# A minibinder against a glycosyl transferase domain, mutant by mutant

The starting design is a 94-residue helical minibinder that rests on its target mainly through helix 1, helix 5 and the C-terminal loop, with one contact from helix 2. The target is a glycosyl transferase family 28 C-terminal domain-containing protein from Pseudomonadota.

Target sequence: MHLFADISSHGLGHLAIAAPIINALAAAVPRLRLTLRSALPAAALRKRLAPAFSHLPQGSDFGFLMRDALALDLAASAAAYLRDHADWPRRVATEARSLRESGADLVLSSVSYLPLAGAAAAGIPAAAVCSLNWADLFAHYFRHQPWAASIHGEMLAAYRSASAFLRLTPAMPMNDLSNRVDIGVVTHPGQRRLLGFPDGRRNVLIALGGIAHRLPLEAWPHQSGLRWLVPAGWDCRHPDAVAAESCGLDFPDLLASVDAVLTKPGYGTFTEAAACATPVLYVRRDDWPEQDCLIAWLHAHGACREVPARALAEGGLEGELQALWSQPPPTPPATAGAAEAVAHLLALVR

Starting binder: MSLDEIADLVYEALEEETARIGYEGVLRKVEAMSNEEFDELLAIVLNQPIPDGETYDERVRRDHPDLSEEEIRDRIKERLLEYLKIMADEEADY

Structure prediction before any mutation:
């Protein structure tokens, strides 16, 4: 069986979702042939994917273009959608030809809609998998624009043309996709490791993103019971701060090993934290529709507290952390989504 | 041989530095490199032999005869910066 997998490069979340599914499929299908289309570097893909693969390094989507690491560039995103849909039938026909020439038996997309439309035109079974889709996000930002209805319709038609949309737990509602099929949590939790610090401080990982999310820790109070694990690229000069990279752990293992994480809502981070019972402080994202379902789910399945963005300027988080650590330990969620996804994918090729 | 494949090899050559200073740190260093500094980094990859007895440099020049050395460097650097930016922004969609 030849799987053609398309992994969006809008961050690492789509790889974090797709990789457990692909790895479980490879375990169930000896000699699985994998073609992997993604703009992510091949080294990053090889780190997460168990099977060998042929890499197509040109991505098929952009999701939303970013002005910087914090903010969407809605004007640039609108221009890109207008370009991509200027001759949509031709783009679909080109994609269908490429998929037929690849010899793919099955297409999996997290979460580009172009390969779903191409697969349908080529007569190849296809599934999408995600907690969101670009049509729902497109509508959220652009539905009031006079040019949007035609493009939104083409995006929805592409998603609806898939054999199934495997809707994760948690996820956005996706009420416009009658082909949605609910699956459980898909996650790749790390293993708890000793961090090797010589004192008894509690370790708090700050996982908000790169330099554009840099917090003013130099203005934060000294907290003798805490250590802040921060990105090395922040070049932070706080006496309680240490570069997270100095722990020598990949992110899932680091997340499993800390006493709390300060982060923003993301499917991967929230499901991994819940699965390894790592307490979460989170700050809401600015106008990102997926976050509401993620937050509600985390309150039901993990230890968490919301902090206001203004608290990050002053760093008075000890009270929030004490309240967080006083919560009763949560019951980790069931994490059967990868196995469920594999069952659906195998049924499509039989 | 595509220039994207060379960019991936340069990305791999930076893995030790990335482990030390993070993706954001490496991104800033590469952005600040002069053409001469980037040529030096690129040479680490391009001077390596491939199994058929030529170097990556020889293969890339043979496969891209219409591109100048400067155009090849600029395209590889642009792609490398794209890779580093994606990896540095790991929380955008995680």
């Amino acid at each position: 069986m030849h799987l053609f997998a398309d992994i969006s490069s809008h961050g690492l979340g789509h790889l974090a979702i797709a990789a457990p599914i692909i790895n479980a499929l490879a375990a169930a299908v000896p000699r699985l042939r994998l073609t992997l289309r993604s703009a992510l570097p091949a080294a990053a893909l090889r780190k997460r994917l168990a099977p060998a693969f042929s890499h197509l390094p040109q991505g098929s989507d952009f999701g939303f273009l970013m002005r910087d690491a914090l903010a969407l560039d809605l004007a640039a995103s609108a221009a890109a959608y207008l370009r991509d849909h200027a001759d949509w039938p031709r783009r679909v026909a080109t994609e269908a030809r490429s998929l037929r020439e690849s010899g793919a038996d099955l297409v999996l997309s997290s979460v580009s809609y172009l390969p779903l439309a191409g697969a349908a035109a080529a007569g190849i079974p296809a599934a999408a998998v995600c907690s969101l889709n670009w049509a729902d996000l497109f509508a959220h930002y652009f539905r009031h624009q006079p040019w949007a209805a035609s493009i939104h319709g083409e995006m929805l038609a592409a998603y609806r043309s898939a054999s199934a949309f495997l809707r994760l737990t948690p996820a956005m509602p996706m009420n416009d996709l009658s082909n949605r099929v609910d699956i459980g949590v898909v996650t790749h939790p790390g293993q708890r490791r000793l961090l090797g610090f010589p004192d008894g401080r509690r370790n708090v990982l700050i996982a908000l993103g790169g330099i554009a999310h840099r917090l003013p820790l130099e203005a934060w109070p000294h907290q003798s019971g805490l250590r802040w694990l921060v990105p090395a690229g922040w070049d932070c000069r706080h006496p309680d701060a240490v570069a997270a990279e100095s722990c020598g752990l990949d992110f899932p293992d680091l997340l499993a090993s800390v006493d709390a994480v300060l982060t923003k809502p993301g499917y991967g981070t929230f499901t991994e934290a819940a699965a390894c019972a790592t307490p979460v402080l989170y700050v809401r994202r600015d106008d990102w529709p997926e976050q509401d379902c993620l937050i509600a789910w985390l309150h039901a399945h993990g230890a968490c507290r919301e902090v206001p963005a203004r608290a990050l300027a002053e760093g008075g988080l000890e009270g929030e952390l004490q309240a967080l650590w006083s919560q009763p330990p949560p019951t980790p969620p069931a994490t059967a989504g990868a196995a469920e996804a594999v069952a659906h994918l195998l049924a499509l090729v039989r | 041989m595509s220039l994207d494949e060379i960019a991936d090899l340069v990305y791999e050559a930076l893995e030790e530095e990335t482990a030390r200073i993070g993706y954001e740190g490496v991104l800033r260093k590469v952005e600040a490199m002069s053409n001469e500094e980037f040529d030096e980094l690129l040479a680490i990859v391009l001077n390596q032999p491939i199994p058929d007895g030529e170097t990556y440099d020889e293969r890339v020049r043979r496969d891209h005869p219409d591109l100048s050395e400067e155009e090849i460097r600029d395209r590889i650097k642009e792609r490398l910066l794209e890779y580093l930016k994606i990896m540095a922004d790991e929380e955008a969609d995680y």

All structures and binding effects here are computed, and none is measured in a lab. Each mutant is built on and compared with the best design so far, called the parent. Mutations are always in the binder.

## Helices 1, 2 and 5

The first mutant combines D4Y and M87I. In helix 1, D4 hydrogen-bonds to target Q58, while M87 in helix 5 lies against target L12, P41 and A44. Following these mutations, the complex is predicted to be far less stable. No reliable pose emerges, so contacts cannot explain the loss. A bulky ring at position 4 or a β-branched side chain at 87 could be responsible.

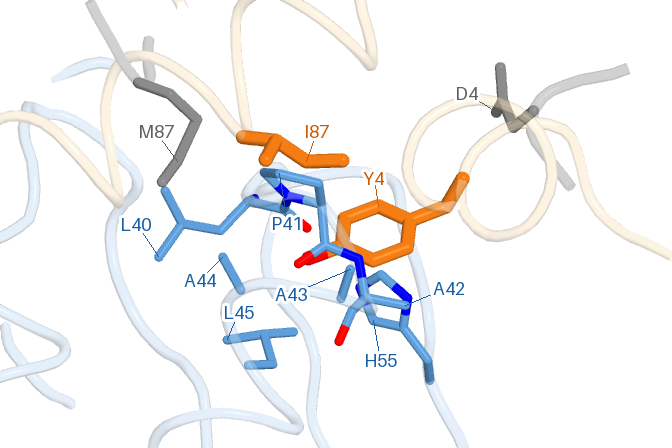
D4Y and M87I laid onto the parent's pose near target P41, A44 and H55, with old side chains gray, new ones orange and target residues blue. Each close-up shows one of several predicted models, with close polar atoms joined by dashes; only those that persist from model to model count as bonds in the text.

Next come I21E and E24R. I21 in helix 1 grazes target A232 and G233, and E24 in helix 2 rests on target I211. The computed consequence for complex formation is a loss. E21 keeps the same marginal contacts, while R24 only brushes target G210 and I211. Looser packing may contribute, as may either change in charge.

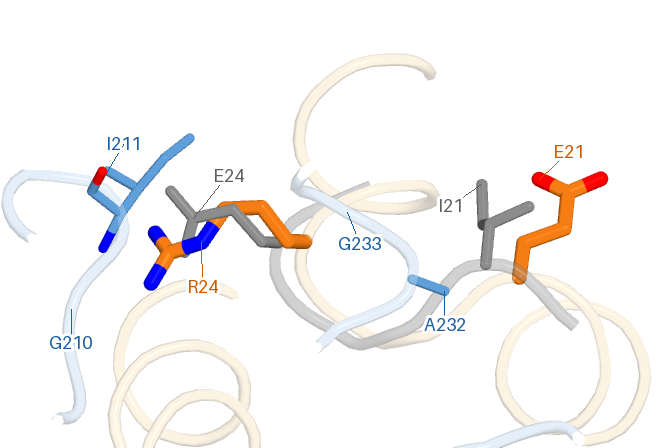
I21E and E24R beside target G210, I211, A232 and G233.

## The end of helix 5 and the C-terminal loop

M87I is now paired with E91F, at a loop position that just reaches target F251. The substitutions reduce predicted affinity. F91 packs against F251, but I87 lacks methionine's contact with target A44, and binder Y94 comes off target L12. Both mutants containing M87I lose ground, which suggests that flexible methionine fits this patch better, though neither isolates it.

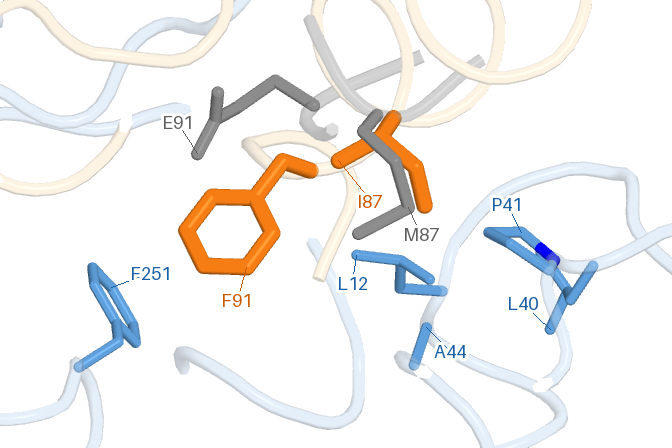
M87I and E91F near target L12, P41, A44 and F251, with the parent laid onto the new pose.

Another mutant carries A19H and Y94E. A19 in helix 1 skims target E245. Y94 packs against target L12, A16, F251 and E272, and hydrogen-bonds to E272 and the G268 backbone. Modelled binding after these mutations is weaker. H19 remains peripheral, while E94 keeps L12 and F251 and forms a salt bridge with target R48. That bridge probably cannot repay the loss of the ring and both hydrogen bonds.

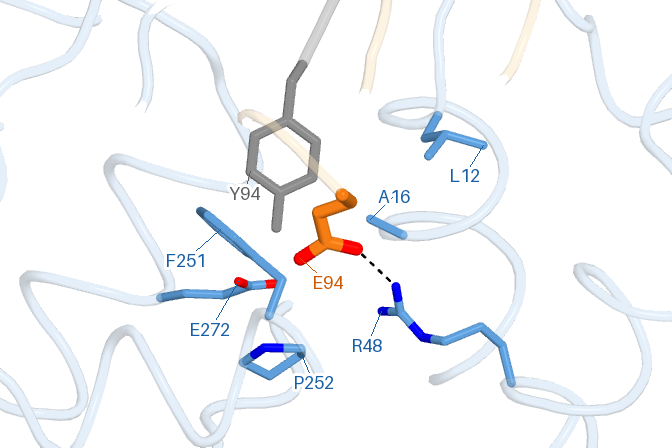
Y94E among target L12, A16, R48, F251 and E272, with the parent laid onto the new pose.

D89N and E90S remove two negative charges from helix 5, where D89 contacts target A69 and E90 contacts target L12. With both in place, the complex is predicted to be more stable, and this becomes the parent. N89 sits loosely by target M66, D68 and A69, and S90 fits against target G11 and L12. Binder D93 gains contact with G11, a backbone hydrogen bond to L12 and a salt bridge with target R285, although binder D8 loses its bridge to target R46. The smaller serine may let the tail settle closer.

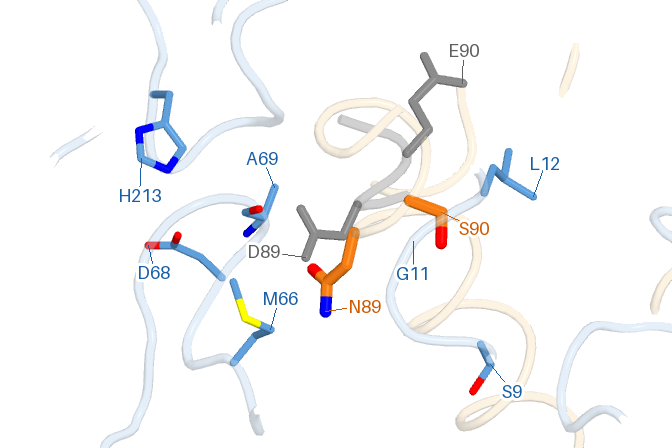
D89N and E90S beside target G11, L12, M66, D68 and A69.

D4T and A92G follow. In this parent, D4 lies against target P57, and the A92 backbone hydrogen-bonds to target K264. The predicted effect on complex formation is a gain, so both are carried forward. T4 keeps P57, while G92 only grazes target A207, F251 and nearby residues. The K264 bond disappears, as does the backbone bond from binder D93 to target L12. The contacts do not explain the gain, though glycine might relieve strain in the loop.

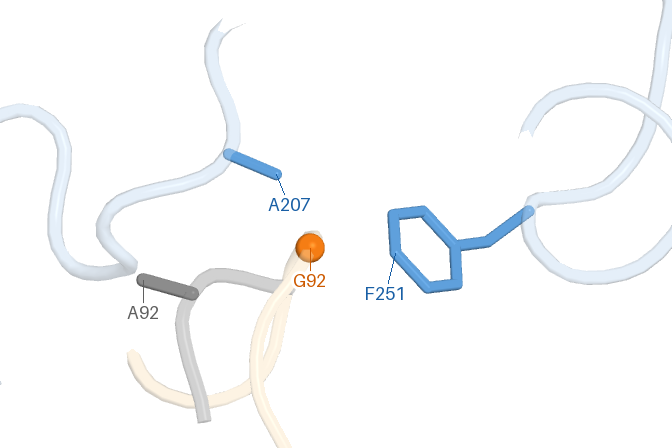
A92G near target A207 and F251, with the parent laid onto the new pose.

D57G changes a helix 4 residue with no lasting target contact, and N89D restores aspartate where asparagine touches target A69. The pair is roughly neutral for predicted affinity, so the parent stays. G57 also lacks a steady partner, and D89 brushes A69. Charge at 89 seems to matter little, hinting that E90S mattered more in the earlier pair.

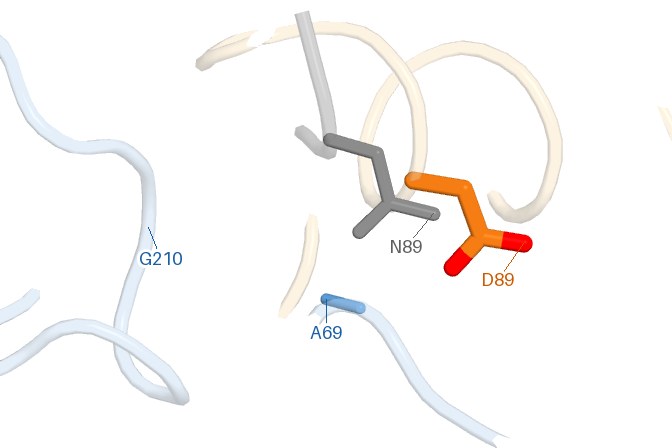
N89D beside target A69 and G210.

## Helices 1 and 5 and the tail, along the target's loops

A19L enlarges the residue skimming target E245, and Y83M replaces a helix 5 ring lying on target L40 and P41. Computed binding afterwards is stronger, making this the parent. L19 now packs against E245, and M83 keeps P41. Binder R79 shifts its hydrogen bond from the backbone of target P57 to that of A39, and binder D93 regains its backbone bond to target L12. Leucine's reach and methionine's flexibility plausibly improve the seating, but their contributions cannot be separated.

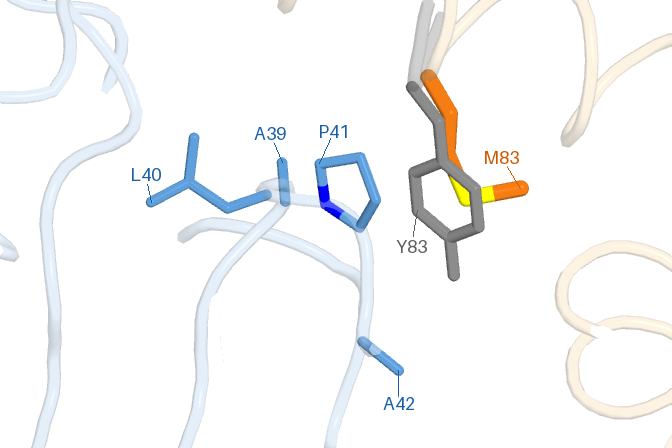
Y83M against target A39, L40, P41 and A42.

R79K and E91K alter the arginine bonded to target A39 and the glutamate now lying on target G209 and G210. Following these mutations, the modelled complex is far less stable. Neither lysine holds a steady contact. Binder D93 loses its bonds to target L12 and R285, and binder Y94 leaves target G268, although helix 1 picks up target A42 and A43. Lysine may lack the reach and hydrogen-bonding geometry of arginine, and the charge reversal at 91 may unsettle the tail.

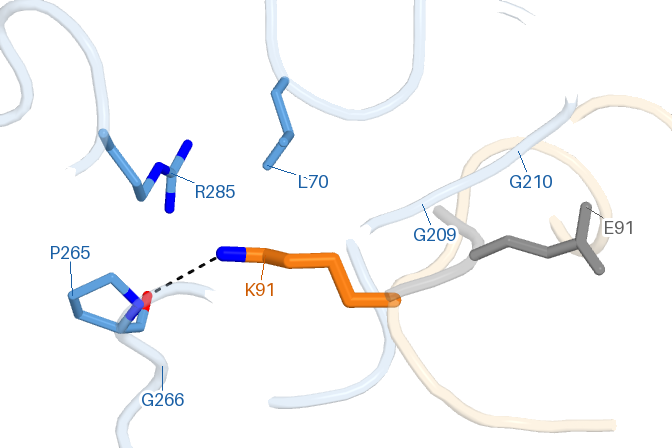
E91K near target G209, G210, P265 and R285.

N89D is then combined with E91W. N89 lightly touches target M66, D68 and A69, while E91 rests on the two target glycines. The calculations show essentially no difference in complex formation, and the parent is kept. D89 grazes the target loop around G210. W91 makes a backbone hydrogen bond with target G209 and packs against target P231 and A244. Binder D93 gains a salt bridge to target K264 but leaves G11, and binder I86 leaves target S9. The gains and losses appear to cancel.

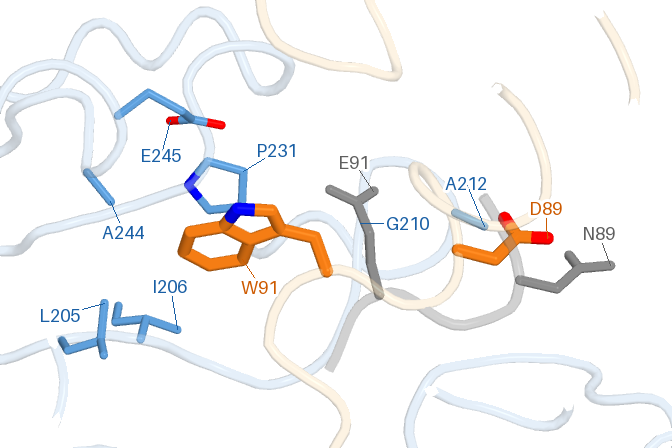
N89D and E91W near target G210, A212, P231 and A244.

E12D shortens the helix 1 residue salt-bridged to target R46, and N89L puts a hydrophobic side chain where asparagine skims target M66, D68 and A69. These substitutions leave expected affinity about level and are not kept. D12 preserves the bridge, and L89 packs against target D68. Apparently either acid can reach R46, and position 89 is tolerant.

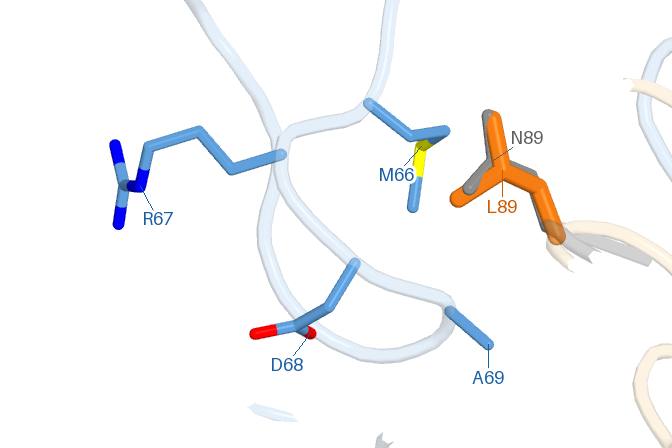
N89L beside target M66, R67, D68 and A69.

M83Y returns tyrosine to the position contacting target P41, while E91Q neutralizes the residue on target G209 and G210. Predicted binding after this pair is far weaker. Y83 still contacts P41, but Q91 only brushes target G209, G210 and P231, and binder R79 loses its bond to target A39. The ring may displace that arginine, the amide may hold the loop less well, or both.

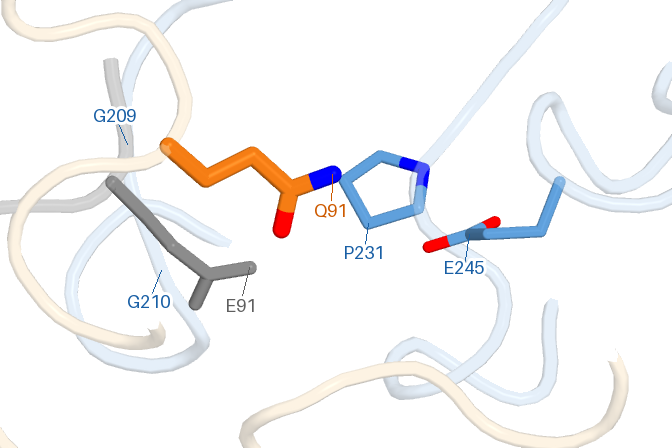
E91Q near target G209, G210, P231 and E245.

R79M and E91F place nonpolar side chains at the positions contacting target A39 and the glycine pair. With these changes, the complex is computed to be far less stable. M79 has no steady partner, and binder I86 leaves target S9. F91 bonds to the target G209 backbone and packs against target P231, much as the tolerated tryptophan does. Suspicion therefore falls on R79M, whose side chain cannot donate arginine's hydrogen bond, although it is never tested alone.

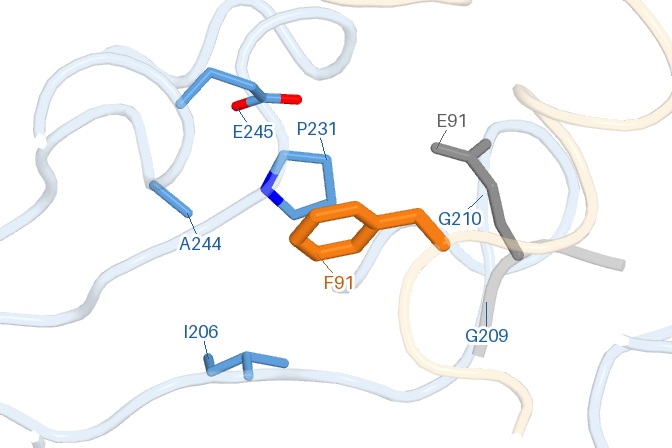
E91F near target G209, G210, P231 and A244.

## The whole interface

The best design is the parent established by A19L and Y83M. It carries D4T, A19L, Y83M, D89N, E90S and A92G, and is predicted to bind far better than the start.

Final binder: MSLTEIADLVYEALEEETLRIGYEGVLRKVEAMSNEEFDELLAIVLNQPIPDGETYDERVRRDHPDLSEEEIRDRIKERLLEMLKIMANSEGDY

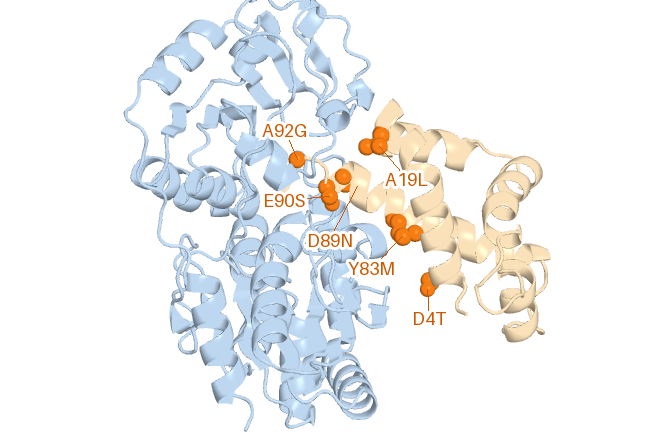
The final complex, with the target pale blue, the binder pale orange and side chains that differ from the start as orange spheres.

Since the mutations all come in pairs, preferences at single positions are inferences. On binder helix 5, the predictions favor arginine at 79 to bond to the target A39 backbone, flexible methionines at 83 and 87 over target P41, and a small residue at 90 against target G11 and L12. Binder I86 adds packing on target S9 and A39.

In the binder's tail, they favor glutamate at 91, with tryptophan tolerated, and glycine at 92. Aspartate at 93 pairs with target R285, and tyrosine at 94 lies against target L12 and F251. On helix 1, they favor threonine at 4, an acid at 12 facing target R46, and leucine at 19. Binder position 89 accepts asparagine, aspartate or leucine.

The predictions argue against replacing binder R79 or putting tyrosine at 4, isoleucine at 87 or glutamate at 94. Lysine, glutamine and phenylalanine at 91 also appear only in mutants with weaker predicted binding, as does the pairing of I21E with E24R.